Side-chain replacements in a minibinder against a UspA domain

The surface that the binder covers is a β-strand edge with its neighbouring helices and loops, on a UspA domain-containing protein from Chloroflexota. All structures and outcomes here come from computation, and no affinity has been measured.

Target sequence: MKRWRGSPVYSNILVPLDVSELAEKALPHAISLAKNESATLHLVHVFTSHPSMMVSTGGLSEDINPAQAADIGRQLEEANIQQAQSYLDRVASRARGDGVKTETALLEGSPHEELAKYAKENGVGAIVICTHGRGGLQRMLIGSVADKLIRSGEVPVMVIPALSYRTEPA

Starting binder, 80 residues: SEEEEELEEFFKEMYEEYGIRGFYPEDEDGDGVVVVYSKSSPERALNLLYSYVKTHVSPDEREEALEKVREFMEKIEEEQ

Predicted starting complex, target first:
Amino acid sequence: MKRWRGSPVYSNILVPLDVSELAEKALPHAISLAKNESATLHLVHVFTSHPSMMVSTGGLSEDINPAQAADIGRQLEEANIQQAQSYLDRVASRARGDGVKTETALLEGSPHEELAKYAKENGVGAIVICTHGRGGLQRMLIGSVADKLIRSGEVPVMVIPALSYRTEPA
Amino acid sequence: SEEEEELEEFFKEMYEEYGIRGFYPEDEDGDGVVVVYSKSSPERALNLLYSYVKTHVSPDEREEALEKVREFMEKIEEEQ
Repeated sequence: MKRWRGSPVYSNILVPLDVSELAEKALPHAISLAKNESATLHLVHVFTSHPSMMVSTGGLSEDINPAQAADIGRQLEEANIQQAQSYLDRVASRARGDGVKTETALLEGSPHEELAKYAKENGVGAIVICTHGRGGLQRMLIGSVADKLIRSGEVPVMVIPALSYRTEPA
Repeated sequence: SEEEEELEEFFKEMYEEYGIRGFYPEDEDGDGVVVVYSKSSPERALNLLYSYVKTHVSPDEREEALEKVREFMEKIEEEQ
């Protein structure tokens, strides 16, 4: 009987974001859900910090020494971090403007592992994730992160397609 | 399975009436609005769908959609 009247309100909702405007298609759905459930919204981006900085020893200019390569790597990593933080701040500002308690986090590592760890540590009861849709194939690509989170089975996952073809483009 | 078939039929009705689309990872058919899934706890996934309907289905159709979700949840509970 108590189960039929509904489970407790989801207190914490996790939204993985990939610092793209396509991922923002999931955000209105997550904000509305968090607002209605009086939940805290957790906006989380997971980035990878590659030691090679996407520069291989064979791919570097012959004029770049190891110290210059390290400086370029730091500049690129700092730029990526600043872009991700600016994105999260903008999104959080919108959610807070709608009256939703909002937390942001930048995590480093494997996306599905870091998101699962974050969810456990923060008592997340639901995940709202945006995935790629492919035009012309009529099927949604769930992506490896969403698929792995769904298969872990610990937390319900609401999947929002990033590229939904509902109207003809102008 | 019978549970999977019932869920597919339910999501088909939700899509036709309210534009809510569901799929399981094995189906990969998603070109819609929403998929809600939990392999270990279908009941929790349906609770999340219930909350989604409360917030995203138009007021004119919301109460009917909520009733359909409640009826399905009761059916799942009886089968457990």

The binder's second strand pairs with the target's Val157 and Val159, while its second helix lies across the target's Tyr10, Leu33 and Met158. Each round modifies the best design so far and is compared with it. Replaced residues always belong to the binder, and the residues they touch to the target.

Round 1 makes Y37F + R44E + E77D. Tyr37 packs against Ile150 and pairs with Val157, Arg44 touches Tyr10 and Pro156, and Glu77 has no lasting partner. The predicted effect is neutral, and the starting design stays. In a shifted pose, Phe37 keeps its contacts and adds Val159, while Glu44 only grazes Pro156, so gains and losses may cancel.

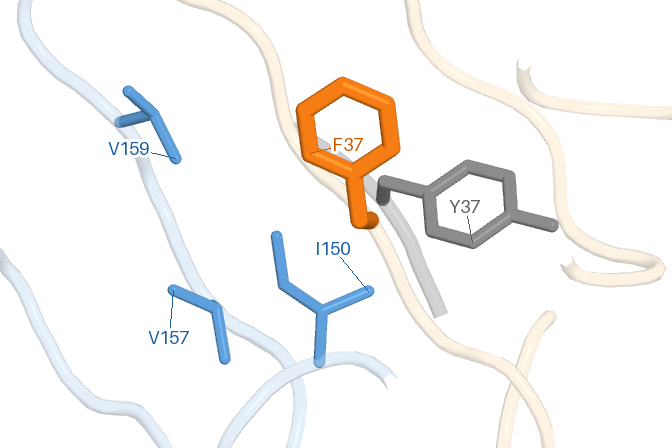
Y37F near Ile150, Val157 and Val159, with the old side chain gray, the new one orange and target residues blue. Each close-up shows one of several predicted models, with close polar atoms joined by dashes; a bond that most other predictions lack is treated as absent in the text.

Round 2 introduces P25L + V33I + N47H + T55V. Pro25 brushes the Ile150 region and Val33 the target's strand; in the second helix, Asn47 rests on Tyr10 and Thr55 on Ser32 and Asn36. The modelled interaction gets stronger, and all four are kept. The pose shifts: Ile33 packs against Met158 and Ile160, His47 meets Trp4, Val55 keeps its partners and Leu25 has none. Fuller hydrophobic cover of the strand may help, though no replacement is isolated.

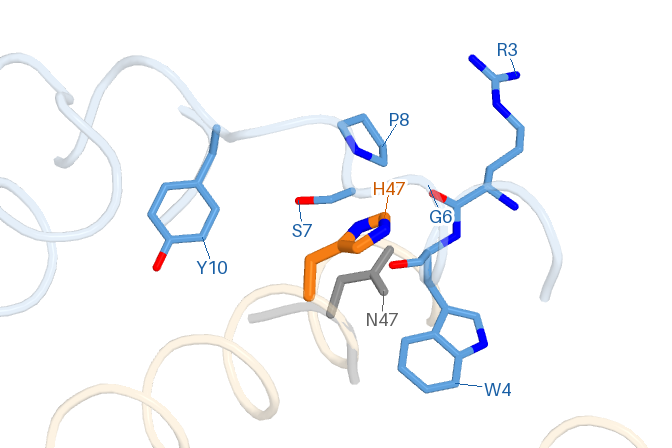
N47H with the target's Trp4, Ser7 and Tyr10.

Round 3 tests I20L + L46E, where the loop residue Ile20 touches Ile150 and the helical Leu46 touches Trp4. Expected affinity is about the same, so neither is retained. Leu20 preserves its contact, whereas Glu46 leaves Trp4, suggesting that this contact is dispensable.

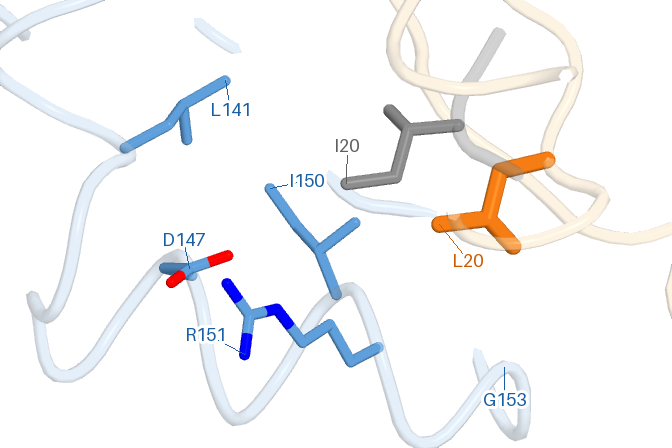
I20L with the target's Leu141, Ile150 and Arg151.

Round 4 combines E3A + Y24R + A45E + R70T. Glu3, in the first helix, forms a salt bridge with Arg134, which Tyr24 grazes; Ala45 lies lightly against Pro156, and Arg70 has no steady partner. The predicted effect is strongly negative, and the set is discarded. No reliable pose emerges. A charge beside the nonpolar Pro156 is one possible cause among several.

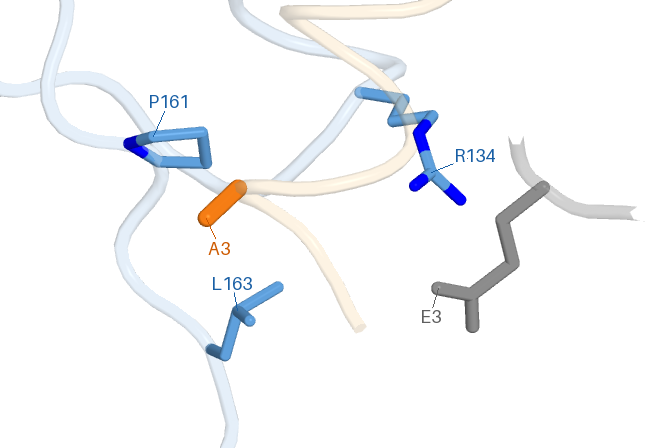
E3A, laid onto the earlier design's pose, with the target's Arg134, Pro161 and Leu163.

Round 5 pairs E3D + V36L. Glu3 bridges to Arg134, and Val36, on the second strand, packs against Leu141 and Ile150 and pairs with Val157. The modelled interaction is essentially unchanged, and both are set aside. The shorter Asp3 loses the bridge, while Leu36 exchanges Leu141 for Val159, apparently one hydrophobic fit for another.

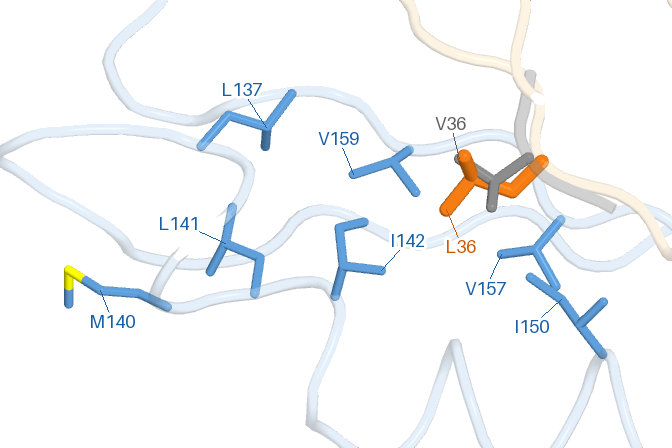
V36L with the target's Leu141, Ile150, Val157 and Val159.

Round 6 alters the second helix with R44Y + L48Y + Y50P + S51Q. Arg44 touches Pro156, Tyr50 touches Trp4, and Ser51 hydrogen-bonds to Glu37; Leu48 sits among Tyr10, Leu33, Ala126, Pro156 and Met158. The set is expected to reduce affinity sharply and is dropped. The complex cannot be modelled with confidence. Proline may break the helix, and tyrosine may overfill the leucine's pocket.

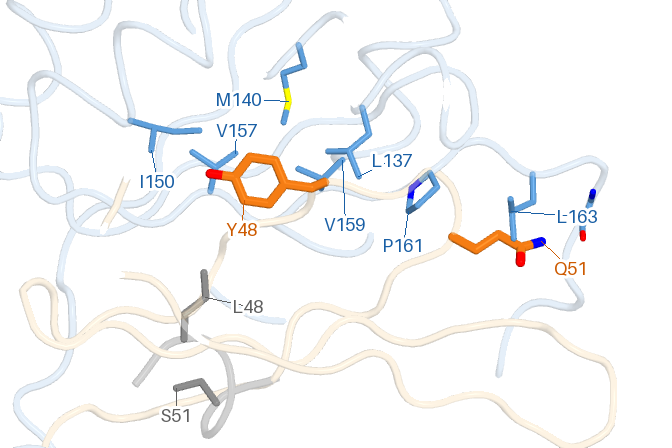
L48Y + S51Q, laid onto the earlier design's pose, with target residues including Ile150, Val157 and Val159.

Round 7 makes E3D + L46F, at the residues touching Arg134 and Trp4 respectively. The modelled interaction gets weaker, and the pair is rejected. The pose moves and both contacts disappear. Since each loss was tolerated earlier, the bulk of phenylalanine or the combination may be responsible.

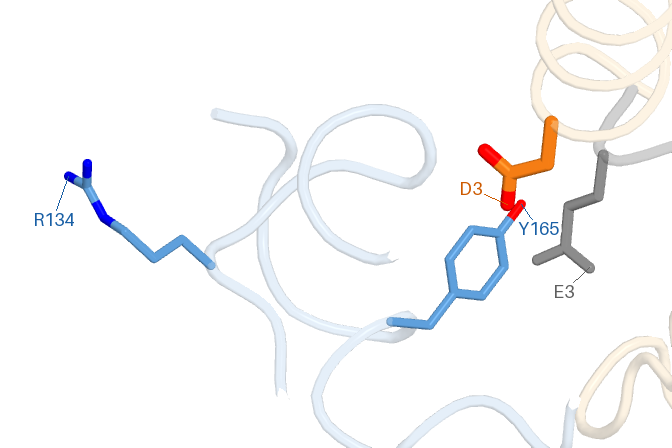
E3D with the target's Arg134 and Tyr165.

Round 8 applies E3Q alone, removing the charge that pairs with Arg134. Predicted affinity holds level, and Glu3 stays. Gln3 finds no stable partner, which suggests that the salt bridge contributes little.

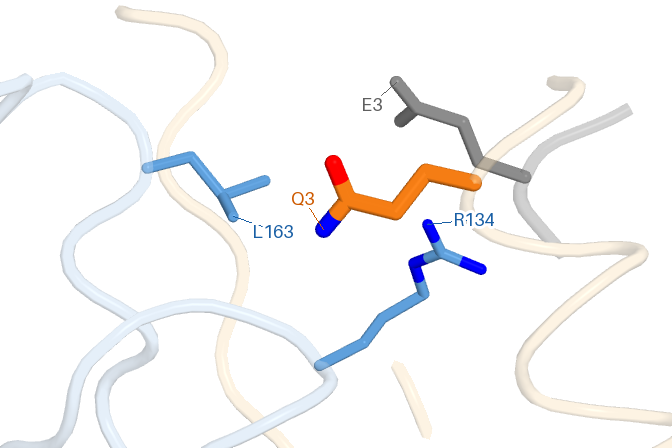
E3Q with the target's Arg134 and Leu163.

Round 9 tries V36Y + L66Y. Val36 lies against Leu141 and Ile150, while Leu66, in the third helix, makes no regular contact. The predicted effect is positive, and both are carried forward. Tyr36 keeps the backbone pairing with Val157 and covers Ile150 and Val159, while Tyr66 stays off the target. The ring plausibly suits this hydrophobic patch, but the pose also shifts, and the binder's Lys54 gains a hydrogen bond to the target's Asn36.

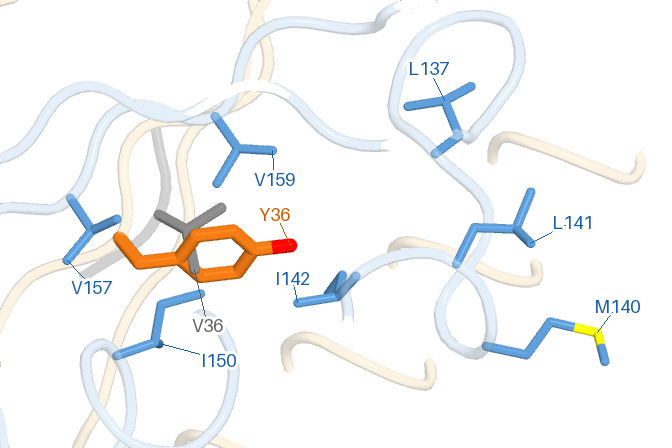
V36Y with the target's Leu141, Ile150, Val157 and Val159.

Round 10 makes only V35N, at a strand residue packed against Met158. The modelled interaction gets much weaker, so valine remains. No dependable pose is found. Asparagine is polar and a poorer strand former, so it probably disturbs both the packing and the strand pairing.

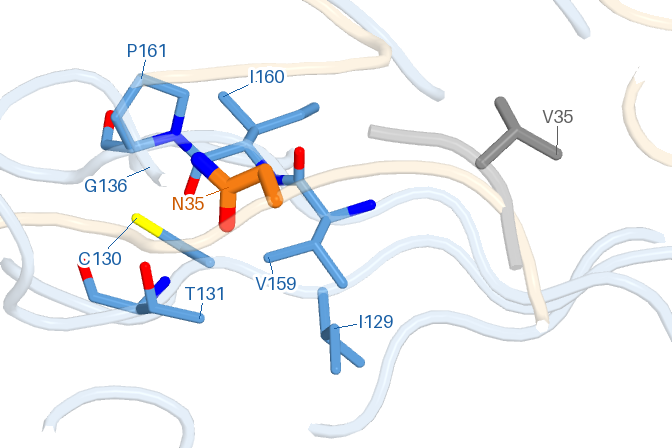
V35N, laid onto the earlier design's pose, with the target's Val159, Ile160 and Pro161.

Round 11 places S58P in a loop with no steady hold on the target. Expected affinity scarcely moves, and the replacement is not kept. Pro58 also stays clear, consistent with a peripheral position.

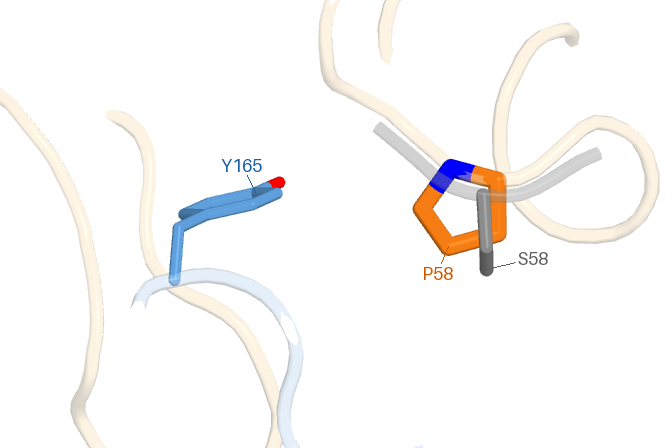
S58P with the target's Tyr165.

Round 12 brings M14L + D31E + Y52L + R70Y. Met14 packs against Ile150 and Arg151, Asp31 hydrogen-bonds to Ser164, Tyr52 covers His29 and Met158, and Arg70 grazes Met1. The predicted effect is neutral, leaving the best design so far in place. Leu14 keeps both partners and Leu52 keeps Met158, while Glu31 loses Ser164 and Tyr70 brushes Lys2. A new salt bridge from the binder's Glu13 to the target's Arg151 may offset the losses.

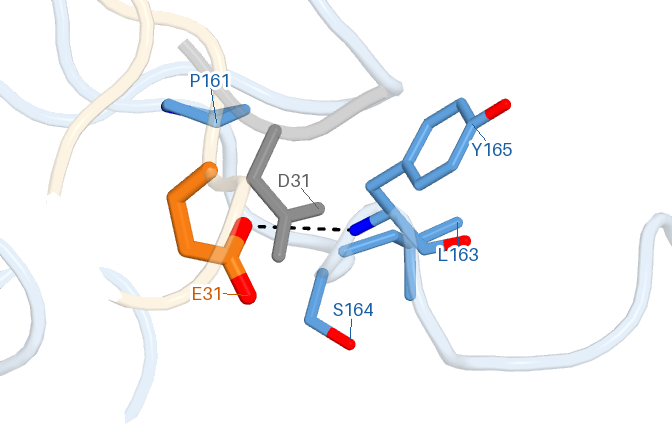
D31E with the target's Pro161, Leu163, Ser164 and Tyr165.

Round 13 isolates D31N, at the second-strand residue bonded to Ser164. This is expected to reduce affinity and is discarded. Asn31 loses the hydrogen bond and rests on Tyr165. Glutamate also lost that bond, without a net penalty, so the negative charge may matter more, although glutamate came with other replacements.

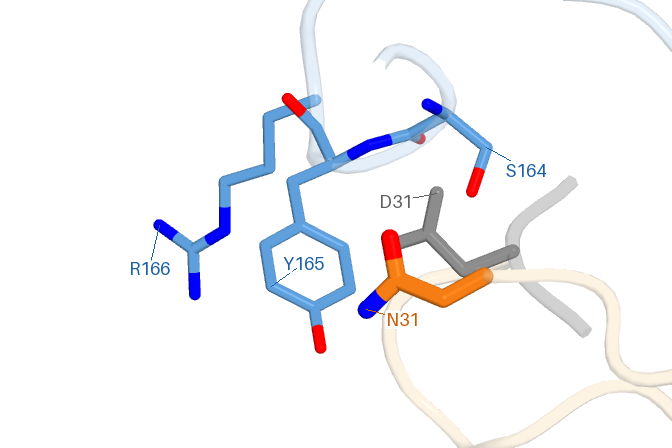
D31N with the target's Ser164, Tyr165 and Arg166.

Round 14 makes Y36V + R44Q + H47N + H56F. Tyr36 covers Ile150 and Val159, and Arg44 touches Tyr10 and Pro156. His47 packs against Val9 and Tyr10 and hydrogen-bonds to Glu37, while His56 meets His29. The modelled interaction gets weaker, and none is retained. Val36 gives up Val159, Gln44 gives up Tyr10, and Asn47 trades its partners for Trp4. These losses presumably outweigh the added reach of Phe56 to Ser32 and Leu33.

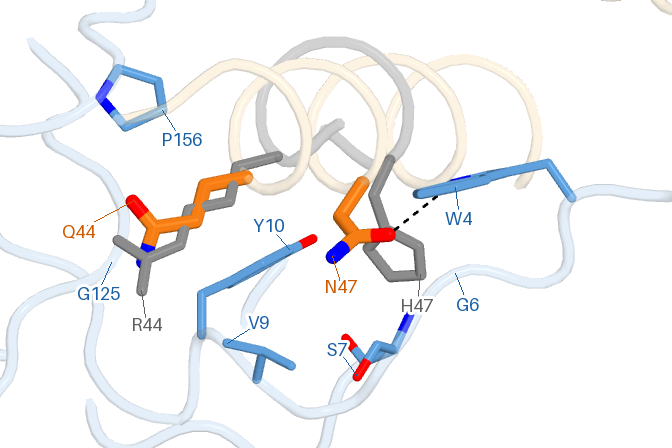
H47N + R44Q with the target's Trp4, Val9, Tyr10 and Pro156.

Round 15 introduces E3M + G32P + S41T. Glu3 now only brushes Leu137 and Gln138, Gly32 grazes Gly135 and Pro161, and the loop residue Ser41 has no lasting contact. The set is expected to enhance affinity and is adopted. Met3 packs against Tyr165 and Pro32 against Gly135, while Thr41 lightly touches Gly153 and Glu154. Added nonpolar contact and a stiffer backbone could both contribute.

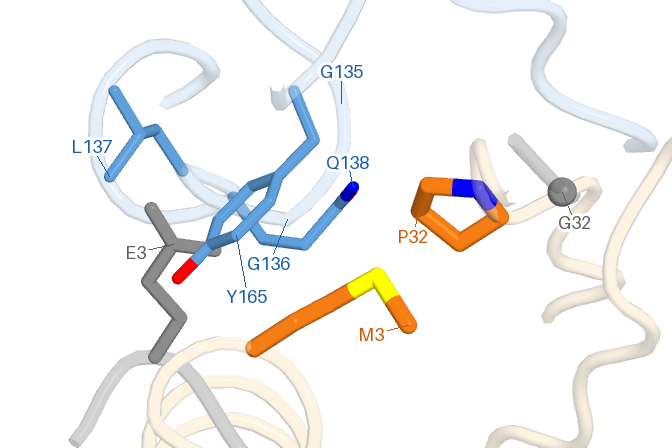
G32P + E3M with the target's Gly135, Leu137, Gln138 and Tyr165.

Round 16 tests E9Q + E13Q + L48K. Both first-helix glutamates form salt bridges with Arg139, and Leu48 nestles among Tyr10, Leu33, Ala126 and Met158. The predicted effect is severely negative, and the set is rejected. No credible pose remains. Burying lysine in a hydrophobic pocket is probably costly, though neutralizing the glutamates may also count.

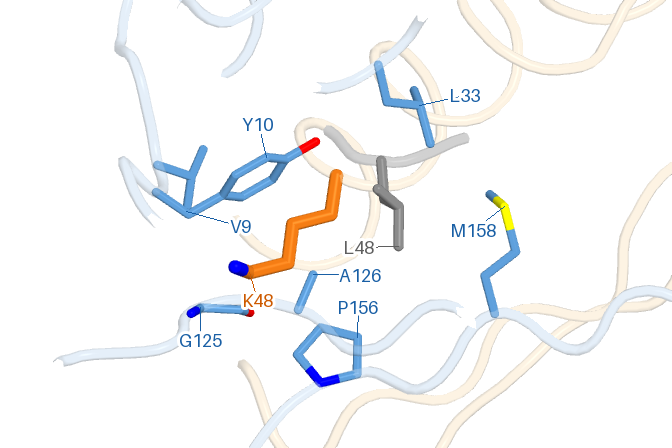
L48K, laid onto the earlier design's pose, with the target's Tyr10, Leu33, Ala126 and Met158.

Round 17 makes M73R, where the third helix packs against Trp4. The modelled interaction gets stronger, and the replacement is kept. Arg73 only skims Trp4, so the contacts do not explain the gain.

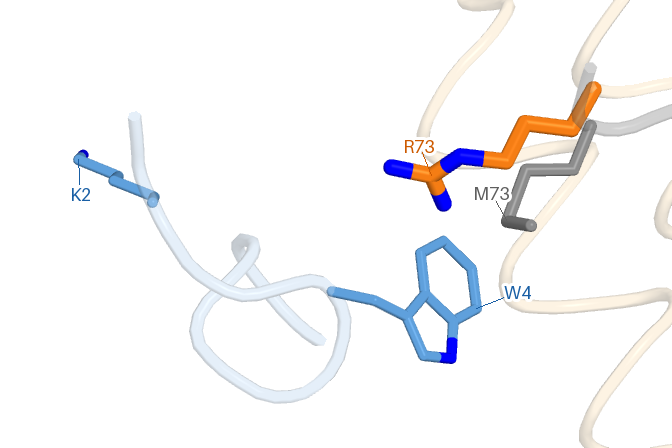
M73R with the target's Lys2 and Trp4.

The best design overall carries E3M + P25L + G32P + V33I + V36Y + S41T + N47H + T55V + L66Y + M73R. Its interface is modelled with confidence, and its predicted interaction is far stronger than the starting design's.

Final sequence: SEMEEELEEFFKEMYEEYGIRGFYLEDEDGDPIVVYYSKSTPERALHLLYSYVKVHVSPDEREEAYEKVREFREKIEEEQ

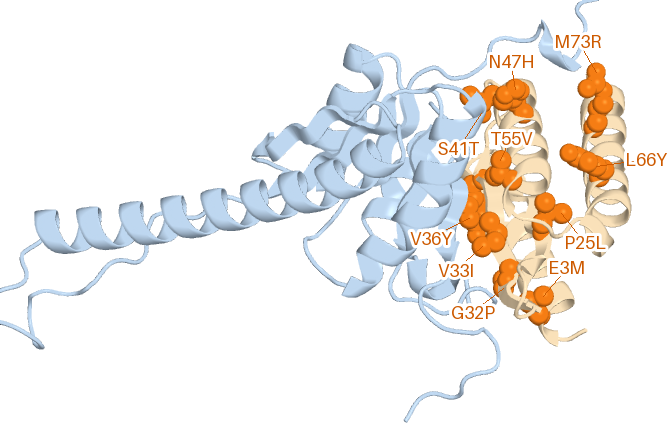
The final complex, with the target pale blue, the binder pale orange and side chains that differ from the start as orange spheres.

The predictions favor a binder strand that pairs with the target's Val157 and Val159 and covers the hydrophobic surface around them. On the binder, this means Ile33 and Val35 against the target's Met158, and Tyr36 over its Ile150 and Val159. From the second helix, the binder's Leu48 fills the target's pocket at Tyr10, Leu33 and Ala126, with the binder's His47 bonded to the target's Glu37. At the rim, the favored design offers Asp31 to the target's Ser164, Met3 to its Tyr165, and Glu9 and Glu13 to its Arg139.

The clearest things to avoid, because they were tested alone, are asparagine at binder position 35 and at position 31. On evidence from combined replacements only, the predictions also disfavor a bulky or charged residue at binder position 48 and proline within the second helix.